# Mutating a nanobody against a bacterial FMN reductase-like protein

The target is a bacterial NADPH-dependent FMN reductase-like domain-containing protein: MTDQPRLLCFAGSARQDSLNKRLARVAASMAQRYDAEISFLDLADYPMPLYHGDLEAHEGLPKAAKTLKALFRDCDGFLIAAPEYNSSLTPLLKNTLDWISRREQPDEPALIAFRGKVAALCAASGGATGGRRGLVALRMMLGNIGVHVLPQQLSVPHAAQAFDAQGELVDEQITQTLDNLISEWVRVSGALRH

The starting nanobody, numbered sequentially along its chain: EVQLQASGGGFVQPGGSLRLSCAASGSTLSINSMGWFRQAPGKEREFVSAIRVVFSPESYYADSVKGRFTISRDNSKNTVYLQMNSLRAEDTATYYCAPTNGDIDEPSAKYWGQGTQVTVSS

Co-folded model of the target and the binder:
Amino acid sequence: MTDQPRLLCFAGSARQDSLNKRLARVAASMAQRYDAEISFLDLADYPMPLYHGDLEAHEGLPKAAKTLKALFRDCDGFLIAAPEYNSSLTPLLKNTLDWISRREQPDEPALIAFRGKVAALCAASGGATGGRRGLVALRMMLGNIGVHVLPQQLSVPHAAQAFDAQGELVDEQITQTLDNLISEWVRVSGALRH
Amino acid sequence: EVQLQASGGGFVQPGGSLRLSCAASGSTLSINSMGWFRQAPGKEREFVSAIRVVFSPESYYADSVKGRFTISRDNSKNTVYLQMNSLRAEDTATYYCAPTNGDIDEPSAKYWGQGTQVTVSS
Repeated sequence: MTDQPRLLCFAGSARQDSLNKRLARVAASMAQRYDAEISFLDLADYPMPLYHGDLEAHEGLPKAAKTLKALFRDCDGFLIAAPEYNSSLTPLLKNTLDWISRREQPDEPALIAFRGKVAALCAASGGATGGRRGLVALRMMLGNIGVHVLPQQLSVPHAAQAFDAQGELVDEQITQTLDNLISEWVRVSGALRH
Repeated sequence: EVQLQASGGGFVQPGGSLRLSCAASGSTLSINSMGWFRQAPGKEREFVSAIRVVFSPESYYADSVKGRFTISRDNSKNTVYLQMNSLRAEDTATYYCAPTNGDIDEPSAKYWGQGTQVTVSS
């Protein structure tokens, strides 16, 4: 077992050409330069039905949700590149987080996938605000379920033009802001690791 | 893009052992789990074993191989191993490795490389 924090990067999108998936990949690549164990998640790999209390009562958690929950339980922090849908989270992201928040057994401690984890938030959009409004809702929700959400964040406006042919961010200030966010994320996640 | 290379197959008598290797190269950052699958002539591909390759290892086995096969990993080499003991004629198949990020017993994509042949003579 290393002393490195175990960190997940993912986008709140399953779309193949998602700008936020590109941003999450850039973030994961940058984070590999730090003293951390980094993994990238593609939520397209974890399909699950819309959360429904009767479904949970009859069938328990979906198999994909159990698999993803185990990764969250084992991590120290996660970075989310969150698309903004109607000033809020995507339905996919909300649904994924709702399922993995559920207990698998009656005696399981509450919120084991989230409590004590350190979150870094970012967003990319084609518009001028860069998805900033959706991060407000996401920050509030994560805080309420026990996540330490870093005060720093990144919004990338006009994101259709934000990446070069190699998939890297073209703007040096945006790149530096992301690097600062990742540096703090790794530092805080390592400091709170237990 | 990731490239997977399965190797270590061969001919073995019933009761014998083989060790398969699956080496991953290229863009491996998005691989969270690796699985072994096998296909005998005229049969559908079936799940054999999988292991989580990120964070703490966790191993999974099809009922037909539990107690006989052991999956392990060496993350420093981006390689997963399948130790196959007490081999039986019904284990004869082409063995494939693939990422199994989501449902641990299903490949994440339709990617499965060349495979490696295991033949248990009887």

All structures here are predictions, and each mutation's effect on binding is computed from their interfaces rather than measured.

## 1. What does changing the binder's arginine 52 to glycine do?

The modelled interaction gets weaker, so the starting design remains the parent. In CDR2, Arg52 lies against the target's helical Leu71 and forms a salt bridge with Asp74, despite the like charge of Arg73 nearby. Glycine has no side chain to do either job, which probably explains the decline.

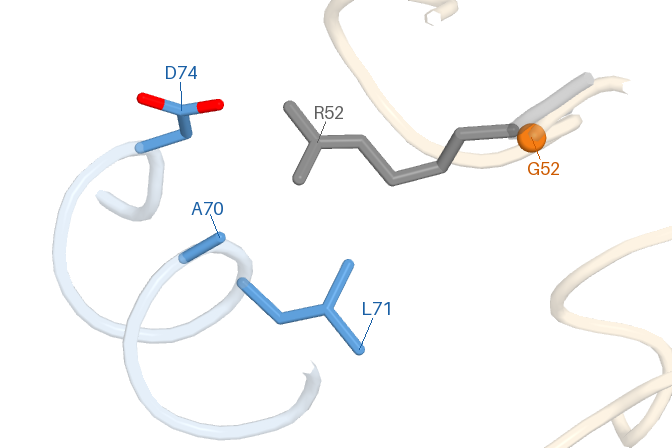
Arginine 52 to glycine near target Ala70, Leu71 and Asp74, with the old side chain gray, the new residue orange and the target blue. Throughout, dashed lines are the polar contacts of just the one model drawn; the text counts only contacts that most of the models share.

## 2. What about asparagine 32 to histidine, arginine 52 to serine, phenylalanine 55 to glycine and glutamate 58 to threonine?

This mutant scores far below the parent and is dropped. It cannot be docked reliably, so its contacts are unknown. In the parent, Asn32 of CDR1 hydrogen-bonds to the target's Ser39, Phe40 and Tyr46, while Phe55 of CDR2 nestles among Arg6, Leu8, Glu37, Asp74 and Cys75. Losing these side chains along with Arg52 plausibly removes too much support.

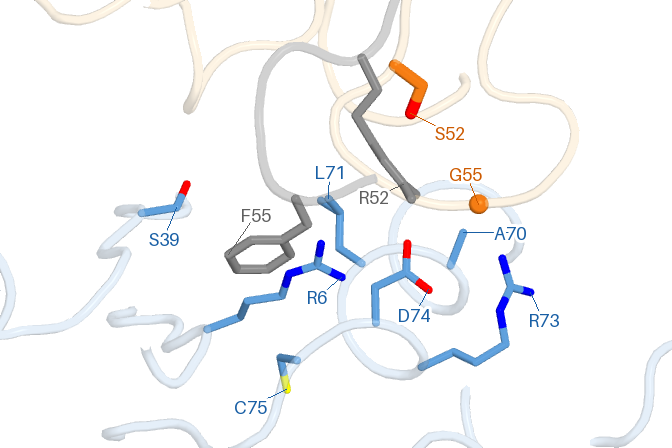
Phenylalanine 55 to glycine and arginine 52 to serine, laid onto the parent's pose near target Arg6, Leu71 and Asp74.

## 3. How does serine 33 to isoleucine fare?

It is superior by the score and becomes the parent. Ser33 in CDR1 has no lasting contact, and isoleucine only brushes the target's Thr67. The binder's Gly102 gains a backbone hydrogen bond with target Asp45, while its Asn32 and Asn101 lose hydrogen bonds around Asp45 and Tyr46. The branched side chain may help indirectly, by resettling the loops.

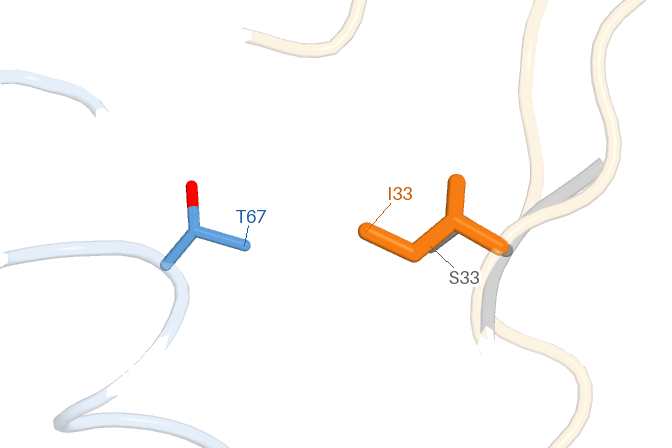
Serine 33 to isoleucine beside target Thr67.

## 4. And serine 56 to tyrosine?

The mutant scores about level with the parent, which stays. This CDR2 serine hydrogen-bonds to the target's Arg6, whereas tyrosine rests against Arg6 and Asp74. The binder's Glu58 also gains a salt bridge with target Arg73. The new contacts seem merely to offset the lost bond.

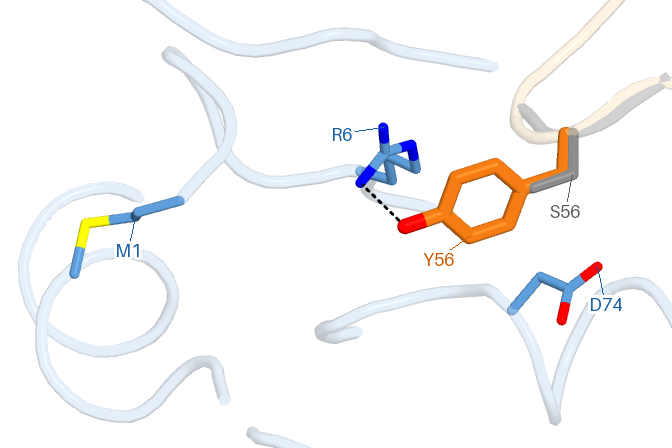
Serine 56 to tyrosine near target Arg6 and Asp74.

## 5. What happens with arginine 52 to serine alone?

The modelled interaction weakens, and the mutation is discarded. In this parent, Arg52 hydrogen-bonds to the backbone of target Ala70 as well as contacting Leu71 and pairing with Asp74. Serine only grazes Leu71. As with glycine, the likely problem is lost reach and charge.

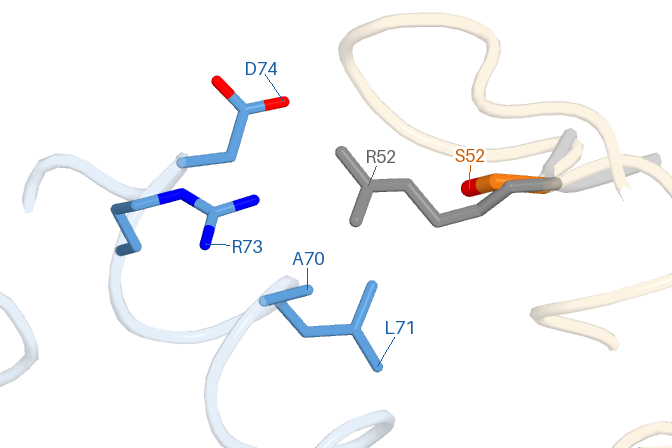
Arginine 52 to serine near target Ala70, Leu71, Arg73 and Asp74.

## 6. What comes of phenylalanine 55 to tyrosine?

It scores below the parent and is not kept. Tyrosine retains most of the ring's contacts, trades the target's Cys75 for Leu71 and adds a hydrogen bond to the backbone of Leu7. Burying a hydroxyl in this partly nonpolar site may cost more than the bond repays.

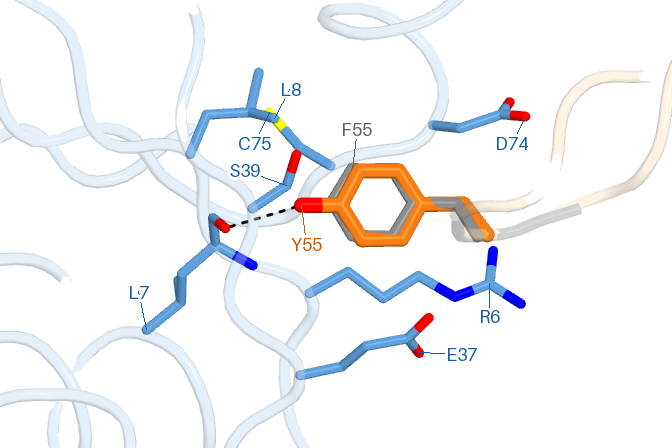
Phenylalanine 55 to tyrosine among target Arg6, Leu7, Leu8, Glu37 and Cys75.

## 7. How do serine 30 to arginine, asparagine 101 to leucine, glycine 102 to threonine and isoleucine 104 to threonine combine?

The mutant is far inferior by the score and is set aside. Arg30 in CDR1 leans on the target's Phe40, and Leu101 in CDR3 shifts from Asp45 to Tyr46, Ala64 and Thr67. Thr102 loses glycine's backbone hydrogen bonds to target Asp45 and Thr67. A branched side chain may distort the loop here, though no mutation is isolated.

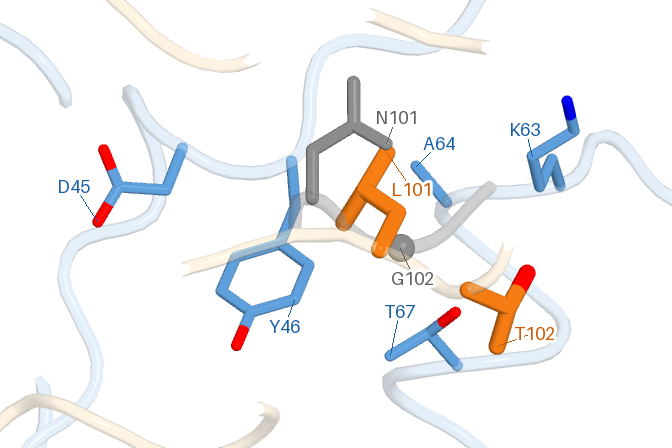
Asparagine 101 to leucine and glycine 102 to threonine near target Asp45, Tyr46 and Thr67, with the parent laid onto the new pose.

## 8. What about serine 56 to arginine with asparagine 101 to phenylalanine?

The modelled interaction gets stronger, and both mutations pass into the new parent. Arg56 gives up serine's hydrogen bond to target Arg6 for a salt bridge with Asp74. Phe101 lies against target Asp45 as asparagine did, but offers a broader surface. The binder's Glu58 and Asp103 gain salt bridges with target Arg73 and Lys63, respectively. Either mutation, or both, could be responsible.

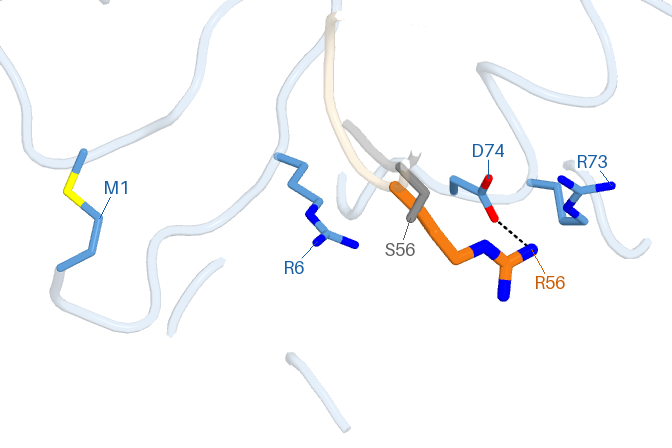
Serine 56 to arginine near target Arg6, Arg73 and Asp74.

## 9. What follows from asparagine 32 to threonine, proline 57 to alanine, aspartate 105 to glutamate and lysine 110 to arginine?

The mutant scores above the parent and replaces it. Thr32 keeps the contact with target Leu71 but loses the hydrogen bond to Ser39, and position 57 stays clear of the target. In CDR3, Glu105 loses aspartate's salt bridge to target Lys63, while Arg110 forms one with Asp45 that lysine did not. The binder's Phe101 now also reaches Tyr46. Better engagement of this patch may outweigh the losses, but credit belongs to the set.

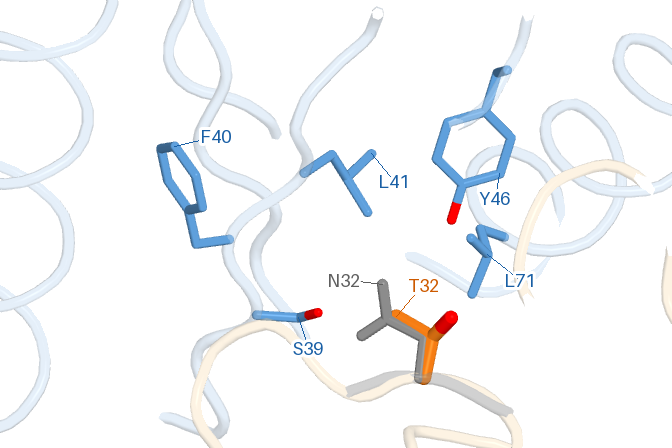
Asparagine 32 to threonine near target Ser39, Tyr46 and Leu71.

## 10. How does arginine 56 to leucine compare?

The modelled interaction is essentially unchanged, and the parent keeps arginine. Leucine rests against the target's Arg6 and Asp74, giving up the salt bridge but also the like-charge encounter with Arg73. Together with the tyrosine result, this suggests a tolerant position where charge is optional.

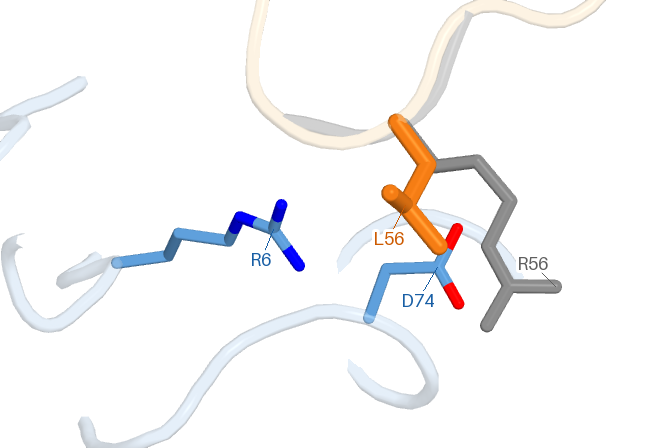
Arginine 56 to leucine beside target Arg6 and Asp74.

## 11. What about isoleucine 33 to serine, alanine 57 to glycine, phenylalanine 101 to asparagine and alanine 109 to glutamate?

This combination scores far below the parent and goes no further. Ser33 loses the light touch on target Thr67, and Asn101 hydrogen-bonds to Asp45 but leaves Tyr46. Positions 57 and 109 make no steady contact. The binder's Arg52, though unmutated, loses its bonds to target Ala70 and Asp74, suggesting that the mutations disturb how CDR2 sits.

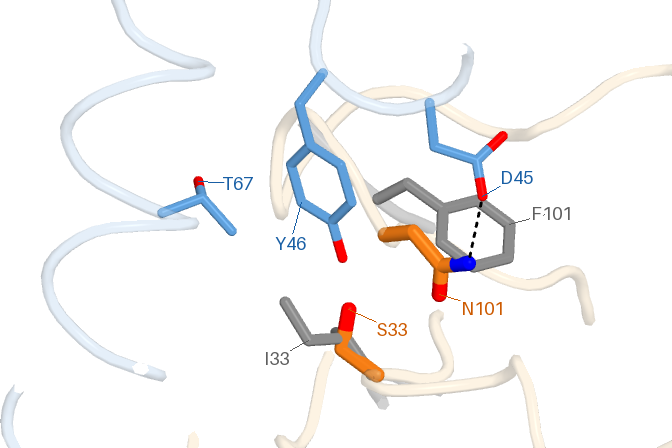
Phenylalanine 101 to asparagine and isoleucine 33 to serine near target Asp45, Tyr46 and Thr67.

## 12. What does phenylalanine 55 to tyrosine do in the current parent?

It is inferior by the score, so phenylalanine stays. Tyrosine again hydrogen-bonds to the backbone of target Leu7, and this time keeps Cys75. Losing Cys75 therefore cannot account for both results, and an unfavorably buried hydroxyl remains a plausible cause.

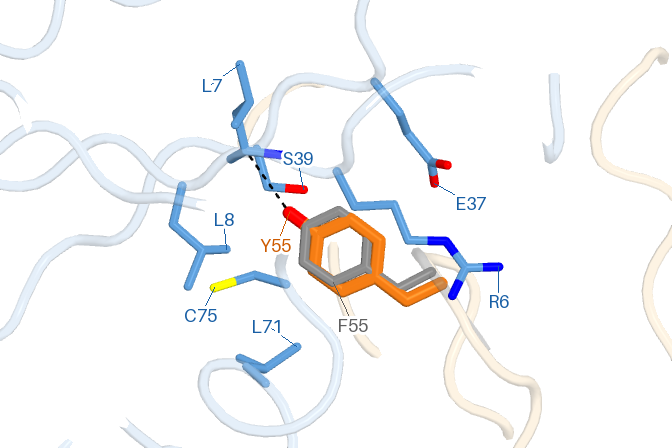
Phenylalanine 55 to tyrosine among target Leu7, Leu8, Glu37 and Cys75.

## 13. And valine 54 to glycine with phenylalanine 55 to tyrosine?

The modelled interaction gets much weaker, and neither mutation is kept. Val54 in CDR2 only skims the target's Glu37, Ser39 and Leu71. With glycine there, Tyr55 contacts just Arg6, and the binder's Leu29 stops packing against target Phe40. Since tyrosine alone stays seated, valine probably braces the loop that positions the ring.

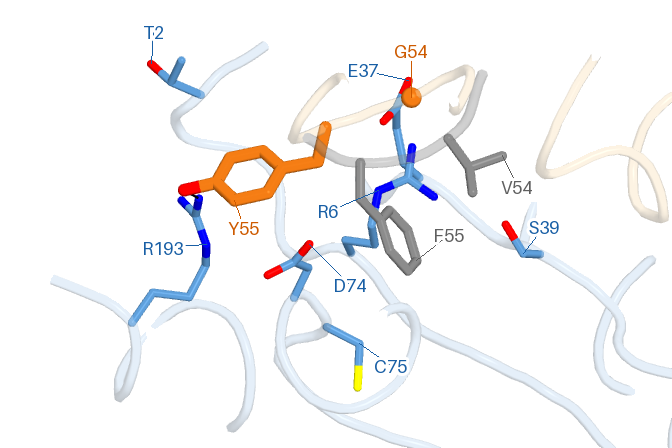
Phenylalanine 55 to tyrosine and valine 54 to glycine near target Arg6, Glu37 and Ser39.

## 14. How do threonine 32 to tyrosine, valine 54 to threonine, arginine 56 to serine and glycine 102 to glutamine fare?

They score far below the parent, which is retained. Tyr32 adds contact with target Thr67, Thr54 behaves like valine, and Ser56 returns to Arg6. Gln102 meets target Pro47 and Ala64 but loses glycine's backbone bonds. In CDR1, Leu29 comes away from target Ala28, Ile38 and Phe40, so the added bulk may shift the whole binder.

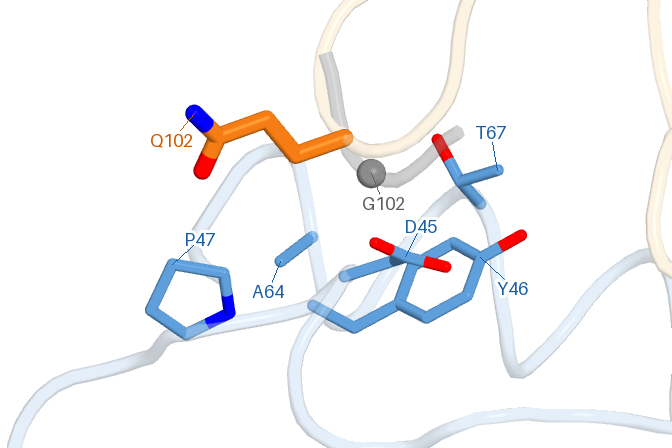
Glycine 102 to glutamine near target Asp45, Pro47, Ala64 and Thr67.

## 15. What about phenylalanine 55 to tyrosine with glycine 102 to methionine?

This mutant is far inferior by the score and is dropped. Tyr55 stays seated and adds a hydrogen bond to target Ser39. Met102 keeps both backbone bonds and reaches target Pro47 and Ala64, while the binder's Leu29 loses Ala28. The drop exceeds that from tyrosine alone, implicating methionine. The contacts hardly explain it, though the loop may need glycine's small size or flexibility.

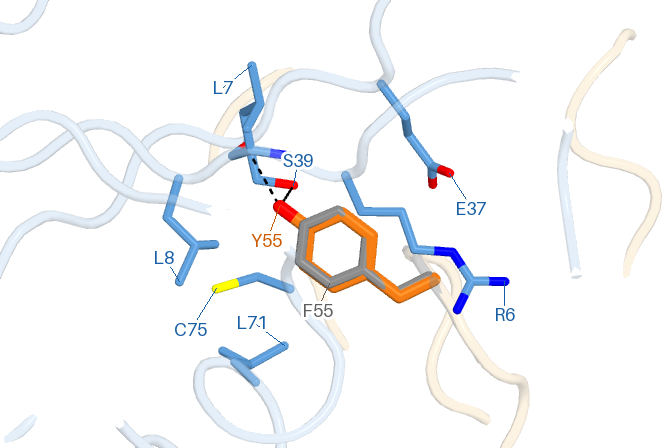
Phenylalanine 55 to tyrosine among target Leu7, Glu37, Ser39 and Cys75.

## 16. What happens with leucine 29 to tyrosine, valine 54 to glutamate, arginine 56 to proline and glycine 102 to threonine?

The modelled interaction gets far weaker, and the parent stands. No trustworthy arrangement emerges, so explanations are tentative. Tyrosine may crowd the site that Leu29 fills among the target's Ala28, Gln32, Ile38 and Phe40. Glu54 could repel target Glu37, proline could constrain CDR2, and threonine again displaces Gly102.

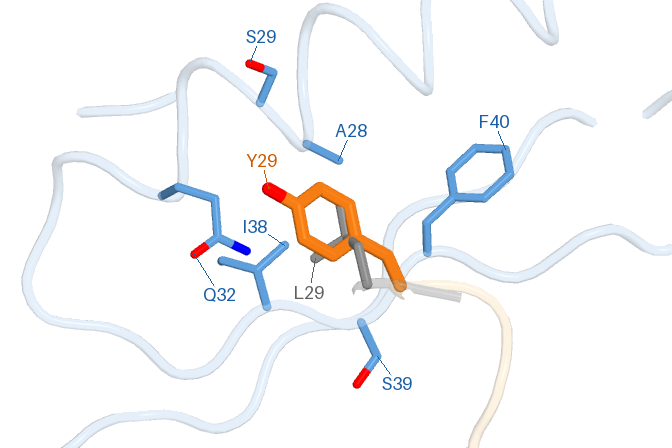
Leucine 29 to tyrosine near target Ala28, Gln32, Ile38 and Phe40.

## Which design comes out best?

Mutant 9 does, scoring far above the start with a confidently predicted interface. It carries Thr32, Ile33, Arg56, Ala57, Phe101, Glu105 and Arg110.

Its sequence is: EVQLQASGGGFVQPGGSLRLSCAASGSTLSITIMGWFRQAPGKEREFVSAIRVVFRAESYYADSVKGRFTISRDNSKNTVYLQMNSLRAEDTATYYCAPTFGDIEEPSARYWGQGTQVTVSS

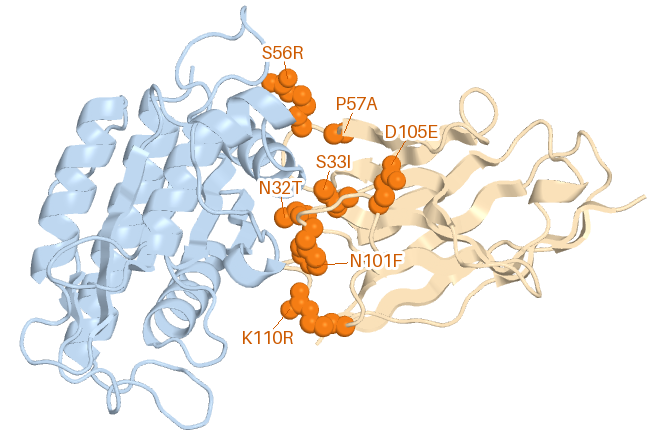
The final complex, with the target pale blue, the binder pale orange and the side chains that differ from the start as orange spheres.

## What does this target want from a binder?

The predictions favor phenylalanine at binder position 55, lodged between the target's strands and its Asp74 and Cys75, and a long, positive arginine at 52, reaching Ala70, Leu71 and Asp74. Leu29 supplies nonpolar packing and a backbone bond at target Phe40, though it is never varied alone. Ile33 helps despite little contact, and Val54 appears to support the ring at 55.

In CDR3, the best model has an aromatic Phe101 over target Asp45 and Tyr46, with Gly102 bonding through its backbone to Asp45 and Thr67. Complementary charges surround these contacts: the binder's Glu58, Asp103 and Arg110 pair with target Arg73, Lys63 and Asp45, respectively. Position 56 accepts varied side chains.

The predictions disfavor small residues at 52, tyrosine at 55 and, on evidence from combined mutants, glycine at 54 or anything larger than glycine at 102.